Minibinder variants against Proton pump-interactor 1-like isoform X1

The starting design is a 63-residue helical minibinder whose first helix lies against a helical face of Proton pump-interactor 1-like isoform X1, from Rubiaceae. All structures, and all judgments of whether a mutation strengthens, weakens or preserves binding, are computed rather than measured.

Target: MNCLLVFWIMEILNLEEKVKNAEALIHQKNEARLEIVQRLQKREFDRFHIRTQLENLSLYHGYYKVDAIRYLQGALDEYDHVDEFTKQIKGSFHRLKCGRNSLAEEKQILREIKCAQEQKEKSCANLEAKSWSHWQLGDVLLNSKESIKSQFDQLYNELEGESKQQKAYYSKIKGLQKRLPPVEREISSLEKKLEEIDCERKELYGHLEQLRSCVDTRHLFWIVN

Starting design: PSRRERRGYLLWRLGKLRQQVEYGLFQARLAFKAAGDKERERAVEQAEREAARFFDDAARAIL

Here is the predicted structure of the unmutated complex.
């Protein structure tokens, strides 16, 4: 057997051992990658669950009563404006009737009455617009200032009477918010590890492909010759 | 039903639809990440951003 043949046989065997070693390393990296993916999936689900719970608590927590209080407060503000402008008109009319006014002073008082009437009409229109608005509970009446105050006080007392439940909801929201940063940091760390191992895997598969091509070329040469 | 009643119902239904869409996209993104398919994972991430924009715009249009 000549030295050239022994040399070619030994070269093929060496290349085949390198293929085996590359395949073993790739298997090790694939197992490590699976562990990273499984842990990443778990933490991704944790984050998704926490975010969903926060959204549901935002939708549930005091939605109708807080909206009702804001709506009633807006209506009370408009009624207060109407009352203020009504008092201004009454006072101005009294000055016209009982005051000793020059012609210029009377013109100024009439202008003040017109301005206050326009502002009063605007506040009344705002109240009418509010009465067209949907109210989730369907029980809100804008009939009078006293009715609005009564409804406001009732809703406020109901919210105060729910303070234990409100505190529990706030505590749960705060607890969930505190859990997010550690989970997001772990997700970011795991994503970085996944990127690194995928880069390593890509290099190893490229090296394996080169080795297998070399082995195939050696086999082809051997067959021909 | 009043205009406000319809608006409240639409916002509630929009929120439920948003949660369903977000869950489906979330599951798809996780599957592509596990497979190492970065191109499709990025496509899902873009779809998540577009869906968020769509739902934000839809909510503003209802309000």
């Amino acid at each position: 057997m000549n030295c050239l043949l022994v040399f070619w046989i030994m070269e093929i065997l060496n290349l085949e051992e390198k293929v085996k070693n590359a395949e073993a390393l790739i298997h090790q990296k694939n197992e490590a990658r699976l562990e990273i993916v499984q842990r990443l999936q778990k933490r991704e689900f944790d984050r998704f669950h926490i975010r969903t719970q926060l959204e549901n608590l935002s939708l549930y927590h005091g939605y109708y009563k807080v909206d009702a209080i804001r709506y009633l407060q807006g209506a009370l503000d408009e009624y207060d404006h109407v009352d203020e402008f009504t008092k201004q008109i009454k006072g101005s009319f009294h000055r016209l009737k009982c005051g000793r006014n020059s012609l210029a002073e009377e013109k100024q008082i009439l202008r003040e009455i017109k301005c206050a009437q326009e502002q009063k009409e605007k506040s009344c229109a705002n109240l009418e617009a509010k009465s067209w608005s949907h109210w989730q509970l369907g029980d809100v009446l804008l009939n009078s200032k006293e009715s609005i105050k009564s409804q406001f006080d009732q809703l406020y007392n109901e919210l105060e009477g729910e303070s234990k439940q409100q505190k529990a909801y706030y505590s749960k929201i705060k607890g969930l918010q505190k859990r997010l940063p550690p989970v997001e940091r772990e997700i970011s760390s795991l994503e970085k590890k996944l990127e690194e191992i995928d880069c390593e895997r890509k290099e190893l598969y490229g090296h394996l492909e080169q080795l297998r091509s070399c082995v195939d070329t050696r086999h082809l040469f051997w067959i021909v010759n | 039903p009043s205009r406000r009643e319809r608006r409240g119902y639409l916002l509630w239904r929009l929120g439920k639809l948003r949660q369903q869409v977000e869950y489906g996209l979330f599951q798809a993104r996780l599957a592509f990440k596990a497979a190492g398919d970065k191109e499709r994972e990025r496509a899902v991430e873009q779809a998540e951003r577009e869906a968020a924009r769509f739902f934000d715009d839809a909510a503003r249009a209802i309000l």

Binder Y23, F26 and L30 cover a patch formed by target E44, F45 and F48. On one side, binder Q19 hydrogen-bonds to target N56. On the other, binder R29, K33 and K38 form salt bridges to an acidic group of target residues, E44, E191 and E195.

Round 1 tests F26L, replacing a ring that rests on target E44, F45 and F48. Assuming the binder acquires it, the complex is predicted to be far less stable. No reliable pose emerges, so the smaller side chain may be insufficient in this background.

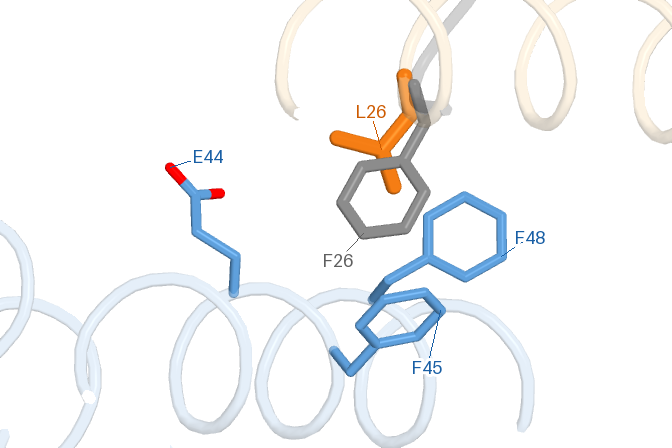
F26L overlaid on the earlier pose near target E44, F45 and F48, with the old side chain gray, the new one orange and target residues blue. The close-ups each come from a single predicted structure, whose polar contacts are dashed; the text follows the consensus of the predictions, so the two can differ.

Round 2 tests G15R, at a first-helix glycine with no steady target contact. Following this mutation, the binder is expected to bind more tightly, and it becomes the incumbent. The pose shifts, R15 lies against target E55 and L59 with a salt bridge to E55, and binder Y23 reaches target F45. Filling an empty site probably helps, as may replacing a poor helix former.

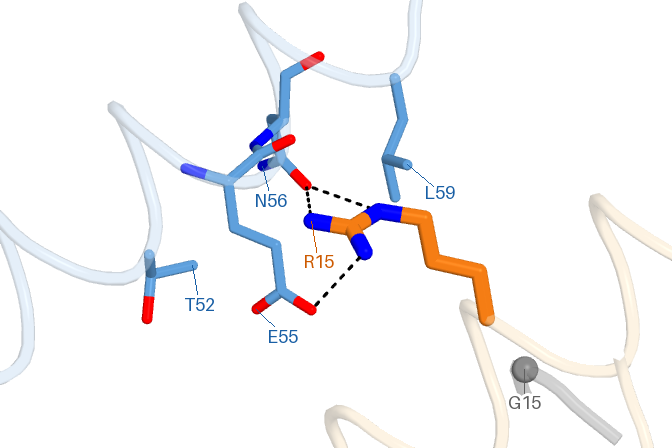
G15R with target T52, E55, N56 and L59.

Round 3 combines R3G and G36Y. Binder R3 leans on target W135, while G36, in the loop, grazes target R33. With both, the modelled binder appears to bind far less tightly. Its placement is uncertain, and either lost packing or a strained loop could be responsible.

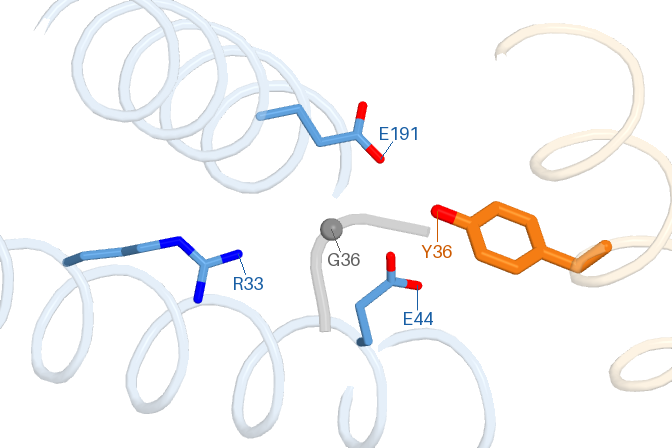
G36Y overlaid on the earlier pose, with target R33, E44 and E191.

Round 4 tests R15L, replacing the arginine that touches target L59 and pairs with E55. Predicted affinity goes up, and L15 is carried forward. In a shifted pose, leucine touches both residues without the salt bridge, suggesting that nonpolar coverage matters more here than charge.

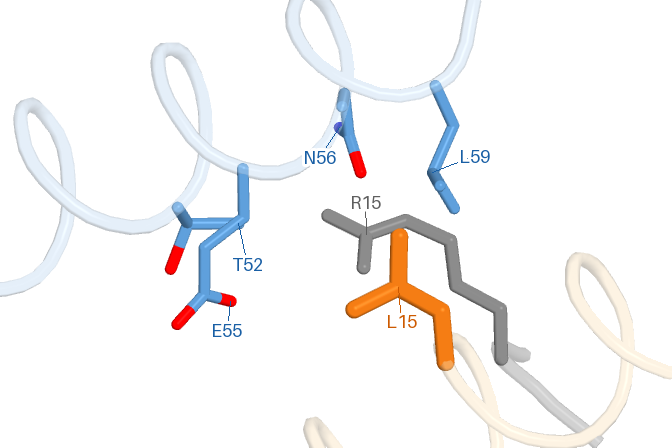
R15L with target T52, E55, N56 and L59.

Round 5 tests F26D, at the ring on target E44, F45 and F48. The resulting complex is predicted to be far less stable, with no dependable pose. A carboxylate probably suits neither the target's aromatic rings nor its acidic E44.

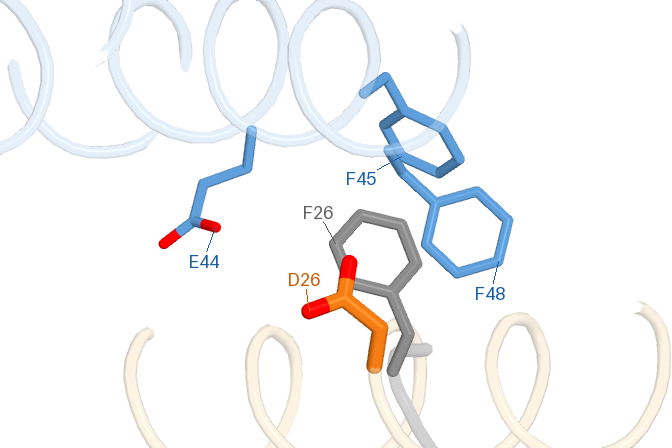
F26D overlaid on the earlier pose, with target E44, F45 and F48.

Round 6 combines E5Y and K33Y. Binder E5 has no steady partner, whereas K33 lies on target L40 and L194, pairs with E44 and E191, and makes a backbone hydrogen bond to target R33. Following these mutations, the binder is expected to bind far less tightly. No clear pose results. A bulky ring may fit poorly at 33, though its effect is not isolated.

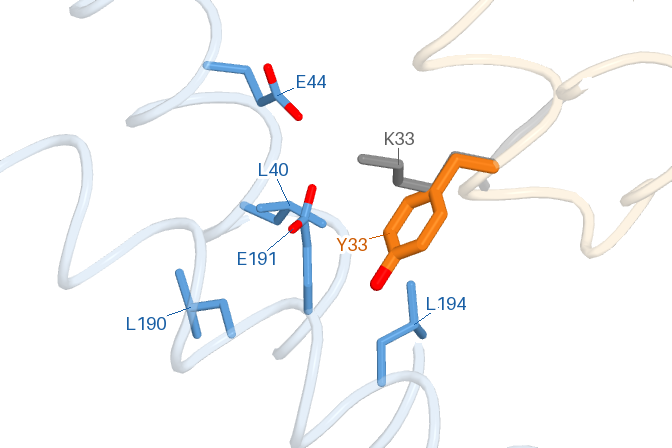
K33Y overlaid on the earlier pose, with target L40, E44, L190, E191 and L194.

Round 7 combines E5D, at that unengaged position, with F26Y, over target E44, F45 and F48. With these, the modelled binder appears to bind much more weakly and cannot be placed reliably. Burying the added hydroxyl could be costly, but aspartate could also weaken the helix.

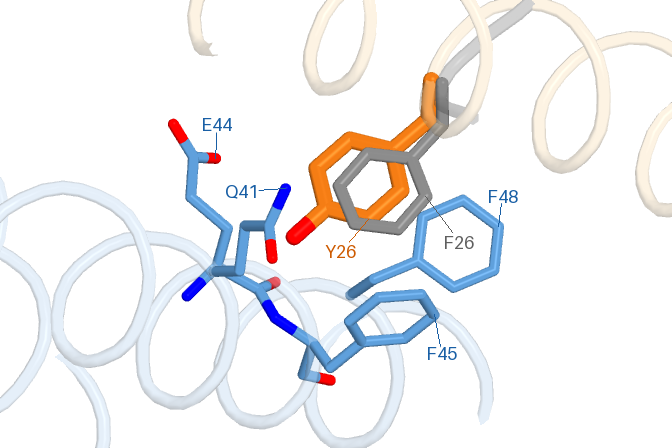
F26Y overlaid on the earlier pose, with target Q41, E44, F45 and F48.

Round 8 tests Q19L, where glutamine now hydrogen-bonds to target E55 and N56. Predicted affinity goes down, so Q19 stays. Leucine only brushes target T52, and binder Y23 loses target F45. The likely cost is giving up hydrogen bonds for little packing.

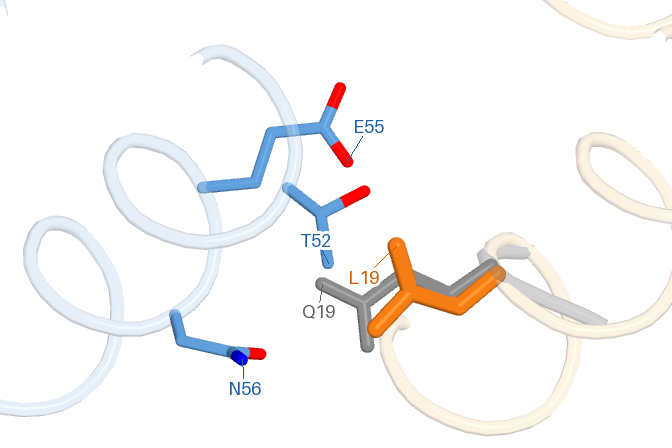
Q19L with target T52, E55 and N56, the old binder overlaid on the new pose.

Round 9 combines K33M and E45R. Binder K33 rests on target L40 and L194 and pairs with E44 and E191, while binder E45, on the second helix, has no steady contact. Assuming the binder acquires both, the complex is predicted to be more stable, and this becomes the incumbent. M33 keeps the backbone bond and leucine contacts and adds target V37, while R45 takes over the salt bridge to E191. Binder Y9 gains target Q151, and Y23 loses target F45. Dividing packing and charge pairing between two residues may explain the gain, but neither mutation can be credited alone.

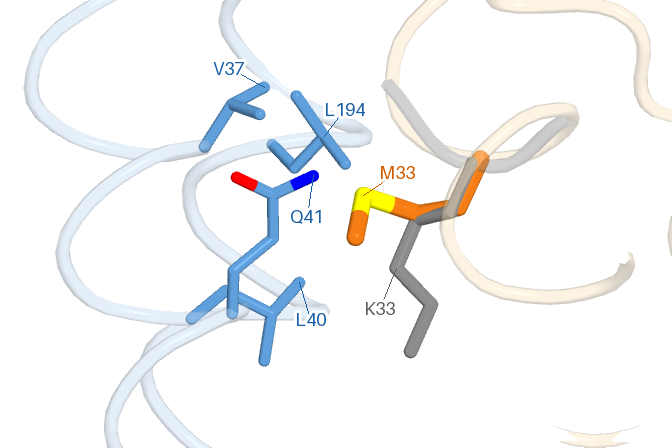
K33M with target V37, L40, Q41 and L194, the old binder overlaid on the new pose.

Round 10 tests W12V. The tryptophan contacts target Y64, K65, Q151, Q154 and L155 and hydrogen-bonds to E158. Following the mutation, the binder is expected to bind about as tightly as the incumbent, which is retained. The pose shifts, V12 skims target L59, binder L15 gains contact with L59, and binder E5 and R6 leave the patch at target R70 and Y71. The tryptophan's extensive contacts seem dispensable.

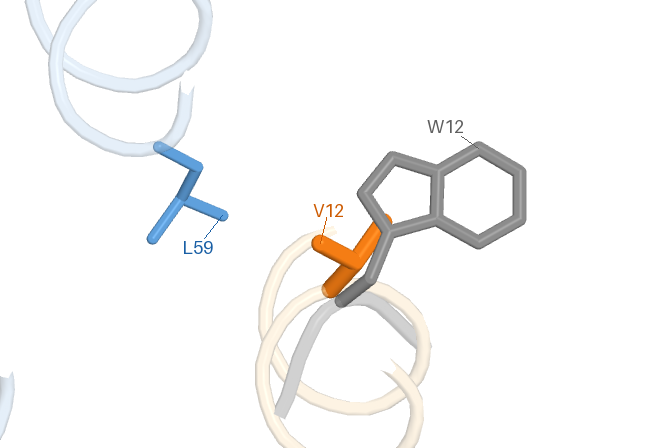
W12V with target L59, the old binder overlaid on the new pose.

Round 11 combines L30H and M33Y. Binder L30 sits on target E44 and F45, and M33 on target V37, L40 and L194. With both, the modelled binder appears to bind far less tightly and lacks a credible pose. Rigid, more polar rings probably suit these sites poorly, although their separate effects are unknown.

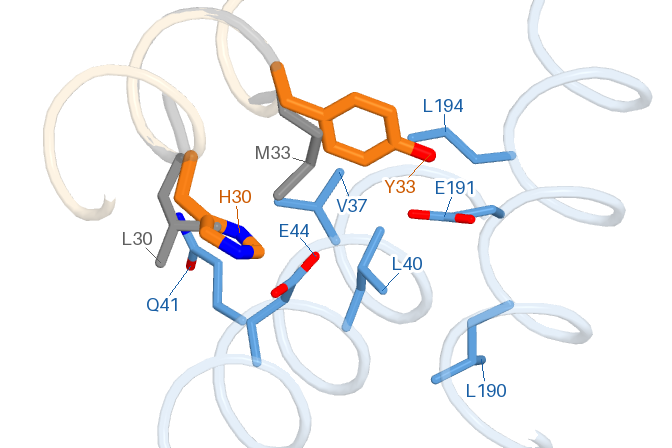
M33Y and L30H overlaid on the earlier pose, with target V37, L40, Q41, E44, L190, E191 and L194.

Round 12 combines R6I and F26L. Binder R6 touches target Y71 and H134, and F26 covers target E44, F45 and F48. Predicted affinity goes up, and both are carried forward. I6 has no steady contact, while L26 keeps the ring's partners. In the shifted pose, binder W12 and L15 meet target L59 and K16 hydrogen-bonds to target N56, as binder E5 and Y9 lose contacts around target A68 to Y71. Since F26L alone fares badly in round 1, its effect seems to depend on I6 or the intervening mutations.

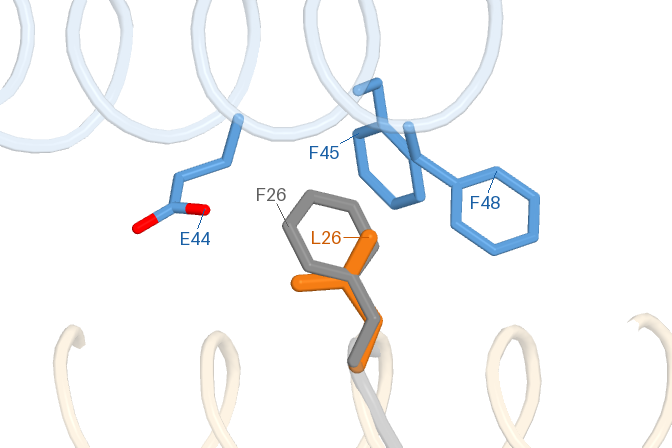
F26L with target E44, F45 and F48, the old binder overlaid on the new pose.

Round 13 tests W12Y, where tryptophan now rests on target L59. The complex is predicted to be about as stable as before, and W12 stays. Tyrosine makes the same contact, so either ring seems adequate.

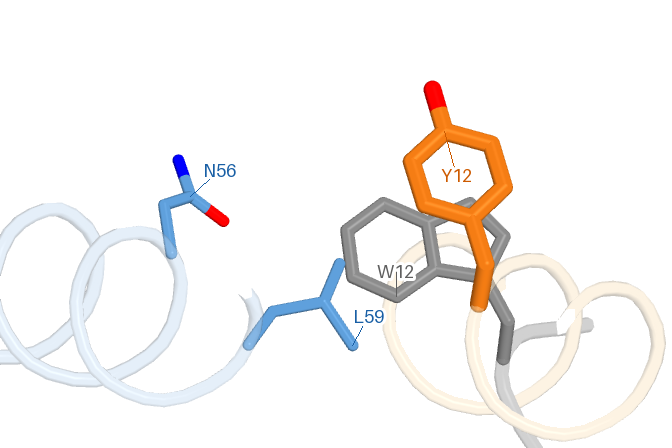
W12Y with target N56 and L59.

Round 14 combines R4M and G36S. Binder R4 lies against target L137, and G36 lightly touches target R33. Following these mutations, the binder is expected to bind far less tightly. There is no trustworthy pose to explain why. As in round 3, the loop may need glycine's flexibility, but an arginine is again lost alongside it.

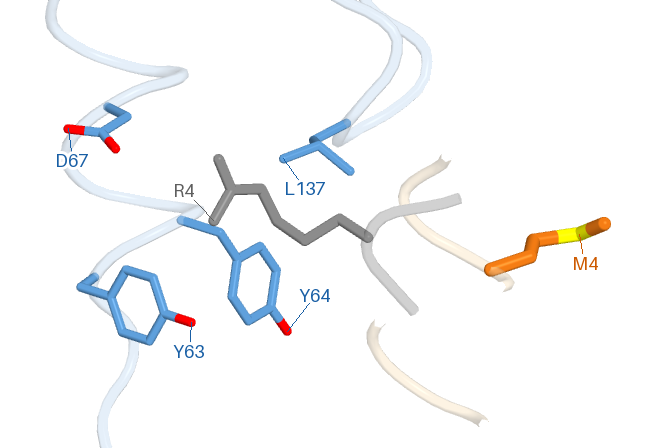
R4M overlaid on the earlier pose, with target Y63, Y64, D67 and L137.

Round 15 combines E22R and L26F. Binder E22 sits near the like-charged target E55, and L26 on target E44, F45 and F48. With both, the modelled binder appears to bind less tightly, and the incumbent stands. R22 pairs with E55 and F26 covers the same patch, but the pose shifts, separating binder W12, K16 and Q19 from target L59, N56 and T52, respectively. Those losses may outweigh the new salt bridge.

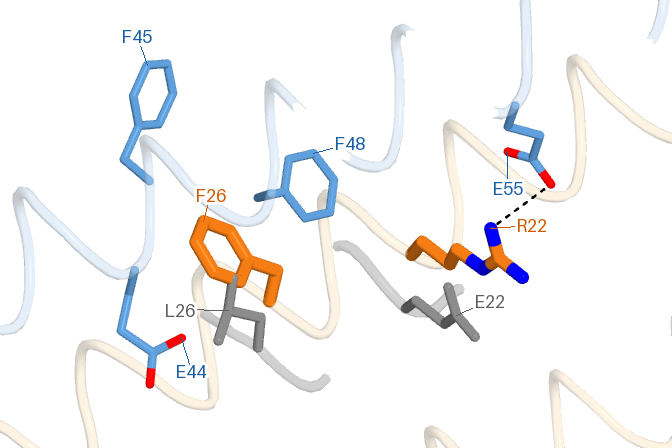
L26F and E22R with target E44, F45, F48 and E55.

The best design overall comes from round 12 and carries R6I, G15L, F26L, K33M and E45R. Its predicted binding is far better than the start's, and its interface is modelled with confidence.

Final design: PSRREIRGYLLWRLLKLRQQVEYGLLQARLAFMAAGDKERERAVRQAEREAARFFDDAARAIL

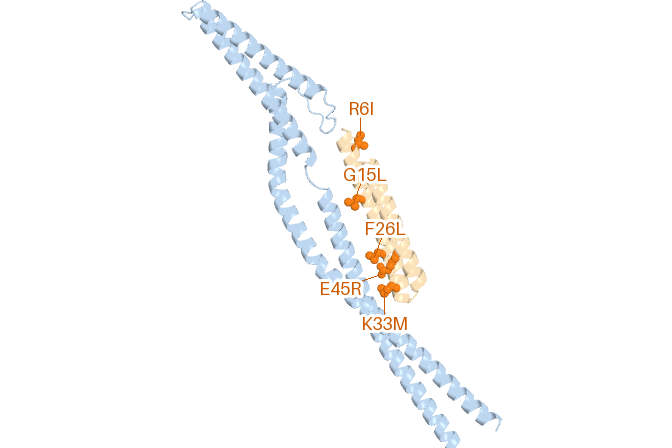
The final complex, with the target pale blue, the binder pale orange and side chains that differ from the start as orange spheres.

The predictions favor a nonpolar stripe along the binder's first helix: L15 against target E55 and L59; Y23, L26 and L30 over the target's F45 and F48 patch; and flexible M33 against target V37, L40 and L194. Leucine at 26 is favored only in the later background. Polar contacts flank the stripe, with binder Q19 and K16 hydrogen-bonding to target N56, and binder R29, K38 and R45 pairing with target E44, E195 and E191, respectively. Binder position 12 is tolerant.

The predictions disfavor aspartate at binder position 26 and leucine at 19. On the evidence of paired mutations only, they also argue against tyrosine at 26 or 33, histidine at 30, replacing G36 along with R3 or R4, and combining R22 with F26.